# Nanobody substitutions against a plant oxidoreductase domain

The nanobody covered a helix, a neighbouring strand and their flanking loops on an NADP-dependent oxidoreductase domain-containing protein from Mesangiospermae. This surface combined leucine, valine and tyrosine side chains with several charged ones. All structures and binding outcomes here were predicted from a modelled interface, not measured.

Target sequence: MARIPDATLSSGHRFPLIGLGTGVEPLPPPEQVTSTILDAIEVGYRLFDTAAAYGTEQSLGAAIDEALRRGLIKNRDELFITSKLRSADGHPDLVLPALRKTLQNLGLEYVDLYLIHFPVSF

Starting nanobody: QVKLEESGGGLVQAGRSLRLSCAASEHLSGNYIMGWFRQAPGKERESVAVIVTGDDGTSYADSVKGRFTISRDNAKKTLYLQMNSLKPEDTAVYYCAAILVRRPNEESWGQGTQVTVSS

A model of the two together, with the target as the first chain:
């Protein structure tokens, strides 16, 4: 996985978790994103970070669906999925619709962590 | 299912302040989207302020930005709305709401508290 800098642990929050972030530039084709995530699940990654603004929610959802179908994971609850509100949806009227759209894109009934998308410094 | 109860509404002169409280029936330590909403007579309900407890990120309607502050106190199981520099157009019934992100189809709403701002 030559793009390991993108998998830099979200553990900037001081937890020793191994996770894969999907916010990469340039954005690979969706099929490649899905394949990379599937490979990560197969080798034991269970924590994945996406955002509405990354353009990777649907690819992550496809990978999760395929991983369940293949039996790489038994249950959705084996995964910890983070997503984030895009900055354009920052108006409070748009927060719930944005979460519902994120769930639709992921094909999931819930995410484990939802954030308002702004830089986390420090 | 968490139950929510608002308080702190009332009649207030324009330019003054009120603080609304929203007491929860249980500890809100989970990952929630919480917010304050309002409905003026003859108008649709609109969002006022939202906090996402994952990172305590906040968002405000343009009409209240700079005047209202949403906050929470986990120990007291309470969500707050500090409303400063009140205007007559802020007159509405104010509701608090919460959605646990892990159960996003289960919305909890309070009964509402009236805020009336006189000119």
């Amino acid at each position: 996985m030559a793009r390991i800098p993108d998998a830099t642990l979200s553990s900037g929050h001081r937890f020793p978790l191994i996770g894969l972030g999907t916010g990469v530039e340039p954005l690979p084709p969706p099929e490649q994103v899905t394949s990379t995530i599937l490979d990560a699940i197969e080798v034991g990654y269970r924590l994945f970070d996406t955002a509405a603004a990354y353009g990777t929610e649907q690819s992550l959802g496809a990978a999760i669906d395929e991983a369940l179908r293949r039996g790489l994971i038994k249950n959705r609850d084996e995964l910890f999925i983070t997503s984030k509100l895009r900055s354009a949806d920052g108006h409070p009227d748009l927060v719930l619709p944005a979460l519902r759209k994120t769930l639709q894109n992921l094909g999931l009934e819930y995410v484990d962590l939802y954030l308002i998308h702004f830089p986390v410094s420090f | 299912q968490v139950k929510l109860e608002e308080s702190g509404g009332g009649l207030v002169q324009a330019g003054r302040s009120l603080r609304l409280s929203c007491a929860a029936s249980e500890h809100l330590s989970g990952n929630y989207i919480m917010g304050w909403f309002r409905q003026a007579p003859g108008k649709e309900r609109e969002s006022v302020a939202v906090i996402v407890t994952g990172d305590d990120g906040t968002s405000y309607a343009d009409s209240v930005k700079g005047r209202f502050t949403i906050s929470r106190d986990n120990a007291k199981k309470t969500l707050y709305l500090q409303m400063n520099s009140l205007k007559p157009e802020d007159t509405a019934v104010y509701y608090c709401a919460a959605i646990l992100v892990r159960r996003p189809n289960e919305e909890s709403w309070g009964q509402g508290t009236q805020v009336t701002v006189s000119s």

Numbering is sequential along each chain and follows no antibody scheme.

## Valine 50 to phenylalanine, glutamate 107 to tyrosine

Changing valine 50 to phenylalanine and glutamate 107 to tyrosine gave a variant that underperformed the starting design in silico. Val50 in CDR2 had rested against target Pro92 and Val95, and Glu107 in CDR3 had formed a salt bridge with target Arg100. The variant could not be placed reliably, leaving crowding and lost charge as possible causes.

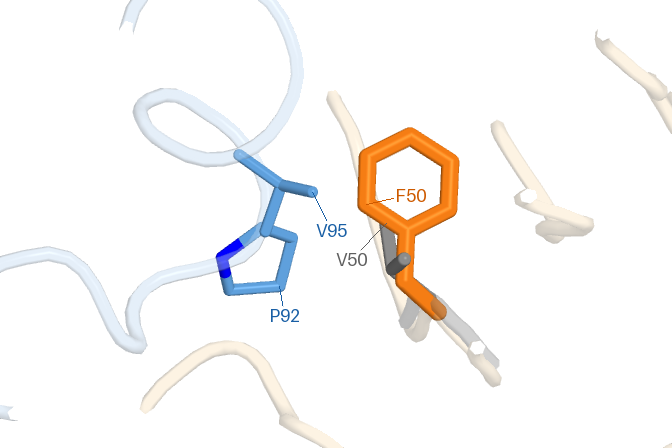
Valine 50 to phenylalanine beside target Pro92 and Val95, with the old side chain gray, the new one orange and target residues blue. In every panel, a dashed line is a polar contact in that particular model; some don't hold up in repeat predictions, and the text doesn't count them.

## Isoleucine 33 to valine, glycine 54 to glutamate

Isoleucine 33 to valine with glycine 54 to glutamate underperformed the start by a wide margin. Ile33 in CDR1 had packed against target Val95, Leu96 and Leu99, while Gly54 in CDR2 had grazed the target strand from Leu113 to Leu115. No dependable complex emerged to explain the loss.

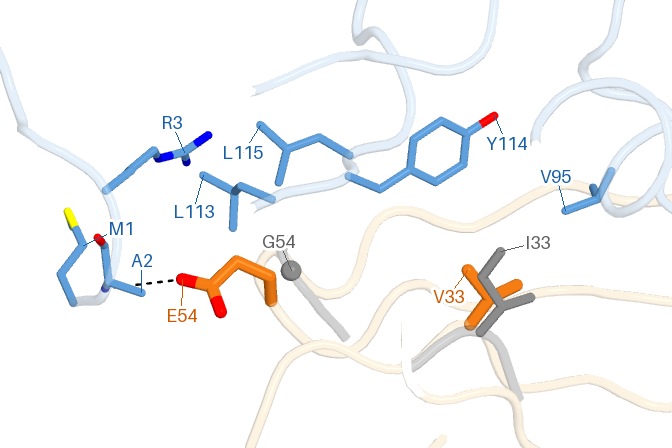
Isoleucine 33 to valine and glycine 54 to glutamate, with target Val95, Leu113, Tyr114 and Leu115.

## Isoleucine 33 to tyrosine, aspartate 55 to glutamine

A variant combining isoleucine 33 to tyrosine and aspartate 55 to glutamine also greatly underperformed. Binder Asp55 had touched target Leu115 and hydrogen-bonded to the backbone of target Ile116. Tyrosine may have been too bulky against the helix, but the pose was uncertain and neither substitution was isolated.

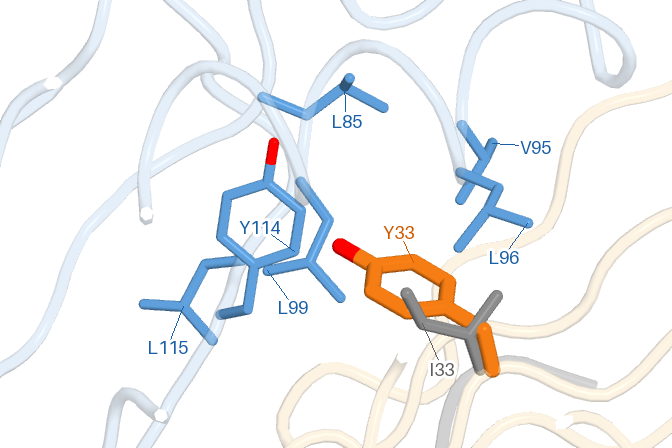
Isoleucine 33 to tyrosine among target Val95, Leu96, Leu99 and Tyr114.

## Isoleucine 33 to threonine, valine 52 to proline

With isoleucine 33 changed to threonine and valine 52 to proline, the design heavily underperformed in silico. Binder Val52 had lain against target Tyr114 and Ile116. Threonine adds polarity and proline constrains the backbone, so either might have disrupted hydrophobic packing, though no trustworthy pose confirmed this.

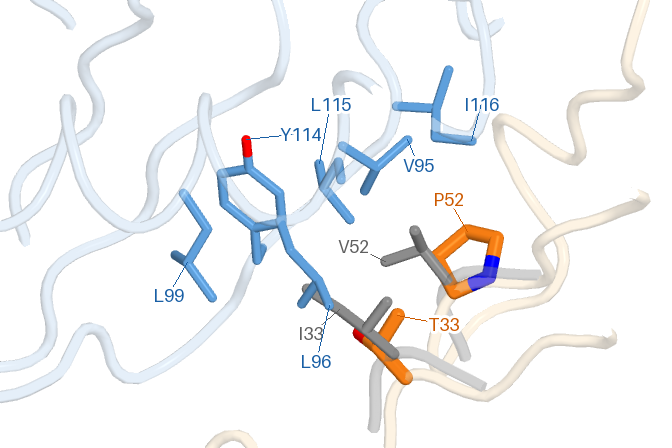
Isoleucine 33 to threonine and valine 52 to proline, laid onto the earlier design's pose near target Val95, Leu99, Tyr114 and Ile116.

## Asparagine 31 to methionine, isoleucine 99 to tyrosine

Asparagine 31 to methionine, paired with isoleucine 99 to tyrosine, underperformed the start. Binder Asn31 had hydrogen-bonded to the backbone of target Asp112, whereas methionine only brushed target Val111 and Tyr114. Tyrosine kept isoleucine's contact with target Leu96, but binder Val101 and Pro104 came away from target Tyr114 and Leu103, respectively, suggesting that CDR3 had shifted.

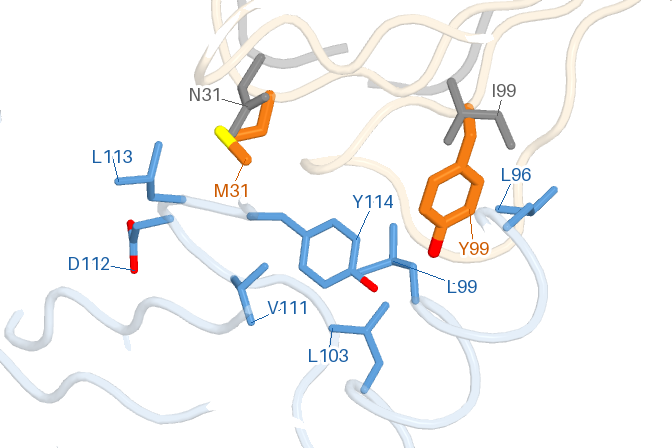
Asparagine 31 to methionine and isoleucine 99 to tyrosine, with target Leu96, Val111, Asp112 and Tyr114.

## Asparagine 105 to serine

Changing asparagine 105 to serine left the design about level with the start, which remained the running best. The shorter side chain lost its hydrogen bond to target Arg100, as did the backbone of binder Pro104. These bonds apparently contributed little.

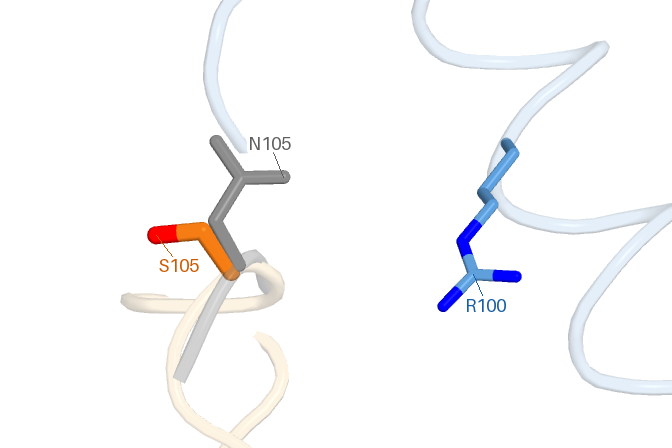
Asparagine 105 to serine near target Arg100.

## Aspartate 55 to alanine

Aspartate 55 to alanine roughly matched the start in silico and was not kept. Alanine still packed against target Leu115, although the hydrogen bond to target Ile116 disappeared, along with that between binder Pro104 and target Arg100. A short side chain seemed sufficient here.

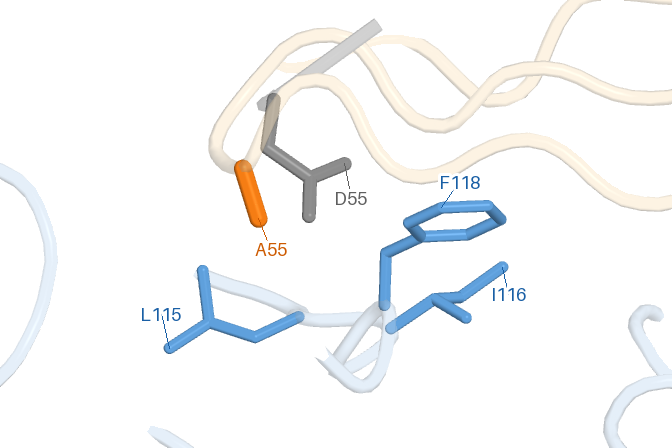
Aspartate 55 to alanine beside target Leu115, Ile116 and Phe118.

## Serine 59 to glycine

Serine 59 to glycine outperformed the start in silico and became the running best. In CDR2, serine had hydrogen-bonded to the backbone of target Gly90 and packed against target Pro92; glycine merely skimmed both. Binder Ser47 also lost some contact with target Asp93, and binder Pro104 its bond to target Arg100. These losses did not explain the gain, though glycine may have let the backbone settle more comfortably.

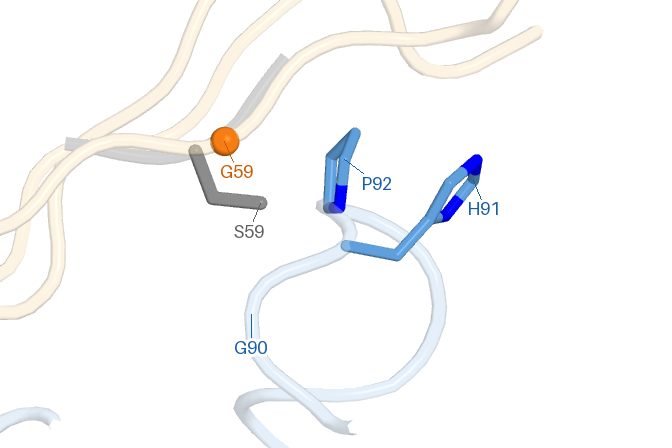
Serine 59 to glycine beside target Gly90, His91 and Pro92.

## Glycine 54 to aspartate

Added to the Gly59 design, glycine 54 to aspartate underperformed it severely. Aspartate pressed against target Leu113 and Leu115, which glycine had scarcely reached, and binder Ile33 lost contact with target Leu99. A side chain here, particularly a charged one between leucines, probably disturbed the fit.

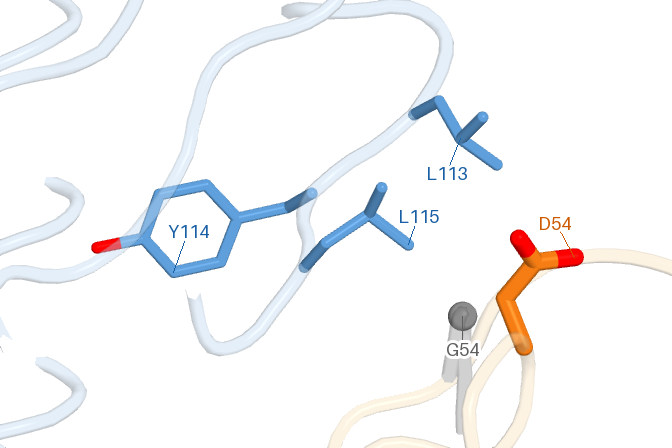
Glycine 54 to aspartate against target Leu113, Tyr114 and Leu115.

## Asparagine 31 to tryptophan, valine 50 to tyrosine

Together, asparagine 31 to tryptophan and valine 50 to tyrosine greatly underperformed the running best. There, binder Asn31 had contacted target Leu113 and hydrogen-bonded to the Tyr114 backbone, while binder Val50 met target Pro92 and Val95. Either ring might have been too large, but the variant's placement was unresolved.

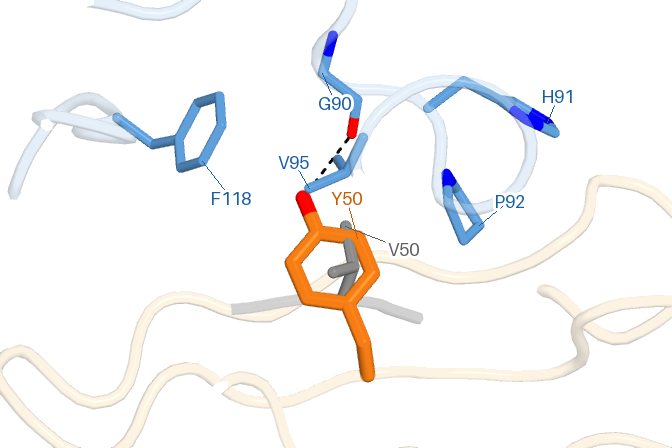
Valine 50 to tyrosine near target Pro92, Val95 and Phe118.

## Glycine 54 to valine

On its own, glycine 54 to valine underperformed by a large margin in silico. Glycine's light contact with the target strand gave way to a complex that could not be modelled confidently. Since both hydrophobic and charged replacements fared badly, limited space or backbone geometry seemed likelier causes than charge alone.

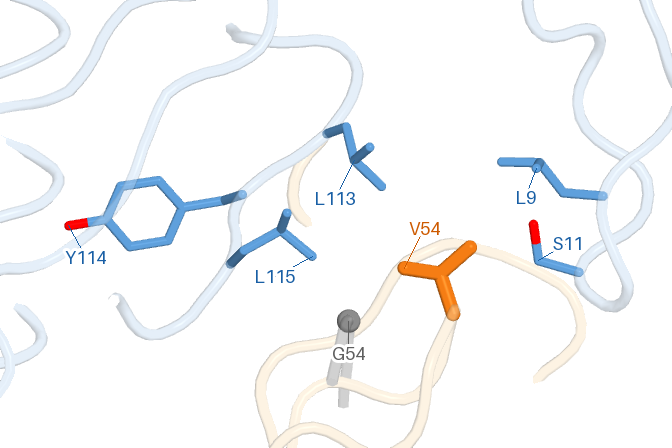
Glycine 54 to valine with target Leu113, Tyr114 and Leu115.

## Isoleucine 99 to valine, leucine 100 to asparagine

The variant carrying isoleucine 99 to valine and leucine 100 to asparagine outperformed the running best, and both substitutions were carried forward with Gly59. Valine preserved the packing against target Leu96, while binder position 100 had no persistent target contact before or after. Binder Arg102 gained packing against target Asp112, and binder Asn31 lost its hold on target Leu113 and Tyr114. CDR3 may have seated better, but neither substitution could be credited alone.

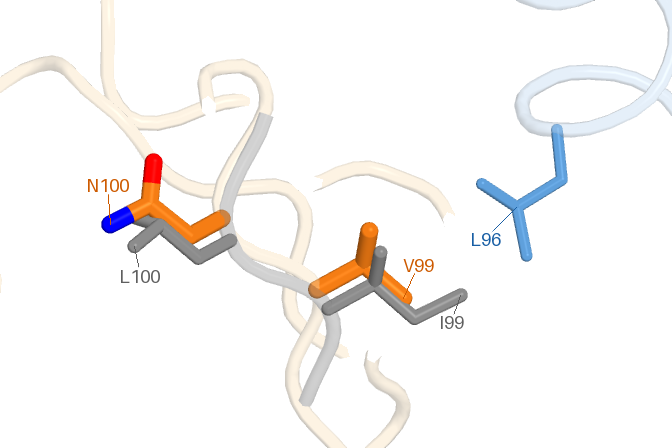
Isoleucine 99 to valine and leucine 100 to asparagine, with target Leu96.

## Arginine 102 to leucine

Changing arginine 102 to leucine made the design underperform the new running best drastically. This CDR3 arginine had lain against target Tyr110 and formed a salt bridge with target Asp112. Leucine cannot pair with a charge, which may explain why no convincing pose was found.

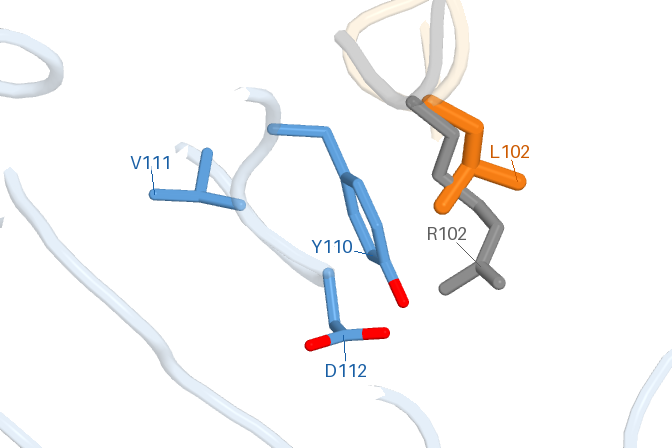
Arginine 102 to leucine beside target Tyr110, Val111 and Asp112.

## Glycine 54 to serine, glycine 57 to glutamine

In silico, glycine 54 to serine plus glycine 57 to glutamine greatly underperformed. Both glycines had made only glancing contact. Serine now hydrogen-bonded to the backbone of target Tyr114 and glutamine leaned on target Ile116, but binder Val52 lost its packing against target Tyr114 and Leu115. The new contacts seemingly displaced more valuable ones.

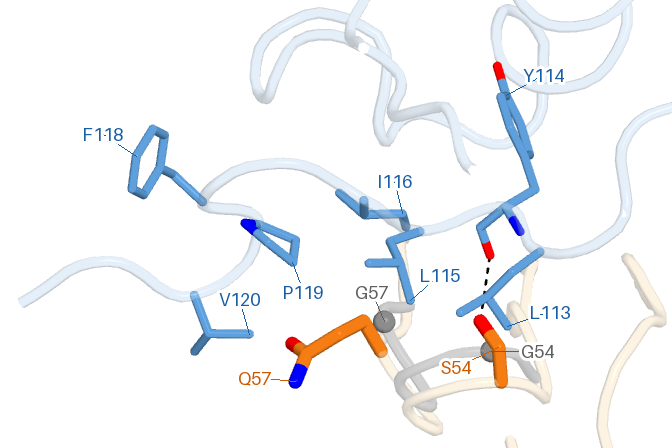
Glycine 54 to serine and glycine 57 to glutamine, with target Tyr114, Leu115, Ile116 and Phe118.

## Glutamate 107 to tryptophan

Glutamate 107 to tryptophan underperformed the running best, in which the glutamate only grazed target Leu96 and Arg100. Tryptophan packed against Leu96 while binder Val99 lost that contact, suggesting competition for the same surface. Binder Ile33 also parted from target Leu99, and binder Asn105 from target Arg100.

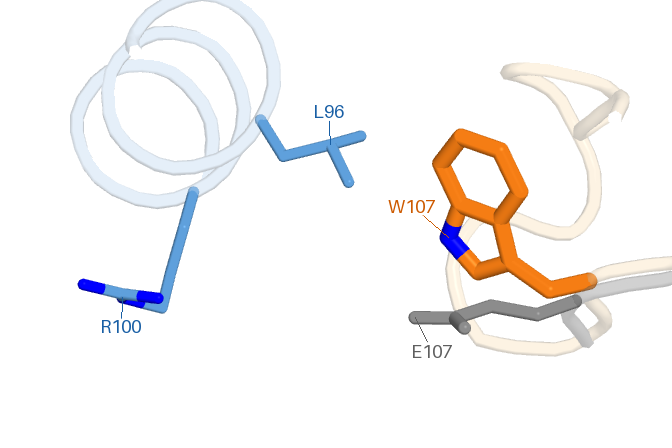
Glutamate 107 to tryptophan near target Leu96 and Arg100.

## Aspartate 55 to glutamate

Lengthening aspartate 55 to glutamate yielded a variant that underperformed in silico. Glutamate kept contact with target Leu115 but lost the packing and hydrogen bond at target Ile116. Binder Asn31 regained its strand contacts, while binder Val52 and Arg102 lost some packing. Because alanine had been tolerated earlier, extra length was a likelier cause than the missing bond.

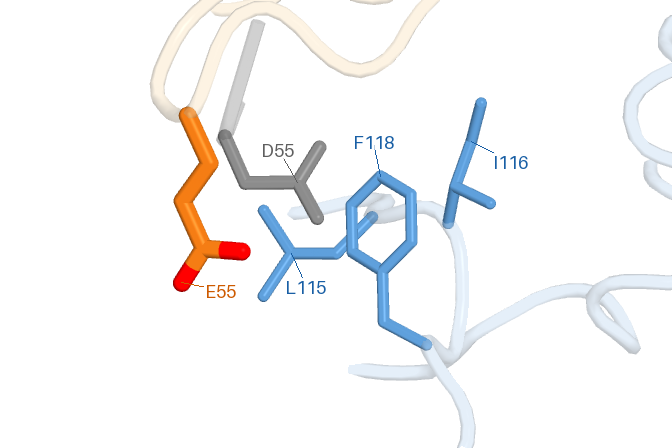
Aspartate 55 to glutamate beside target Leu115, Ile116 and Phe118.

## The final design and the target's preferences

The best design overall combined serine 59 to glycine, isoleucine 99 to valine and leucine 100 to asparagine. It far outperformed the start in silico, and its interface was predicted with moderate confidence.

Final nanobody: QVKLEESGGGLVQAGRSLRLSCAASEHLSGNYIMGWFRQAPGKERESVAVIVTGDDGTGYADSVKGRFTISRDNAKKTLYLQMNSLKPEDTAVYYCAAVNVRRPNEESWGQGTQVTVSS

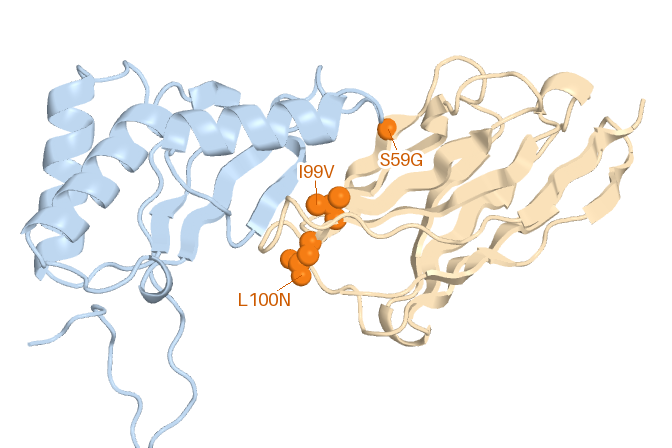
The whole final complex, with the target pale blue, the binder pale orange and side chains that differ from the start as orange spheres.

The predictions favored a binder with branched aliphatic side chains at Ile33, Val50, Val52, Val99 and Val101, covering target Pro92, Val95, Leu96, Leu99 and the strand around Tyr114. That preference rested on contacts and paired substitutions. Single substitutions more directly supported binder Arg102 opposite target Tyr110 and Asp112, glycine at binder positions 54 and 59, and a short aspartate or alanine at 55. The hydrogen bond from binder Asn105 appeared dispensable.

The predictions disfavored every side chain tried at binder position 54, longer ones at 55 and leucine at 102. Every variant that introduced an aromatic ring also underperformed, although only tryptophan at 107 was tested alone. Overall, they favored preserving the compact hydrophobic fit over adding bulk to reach new contacts.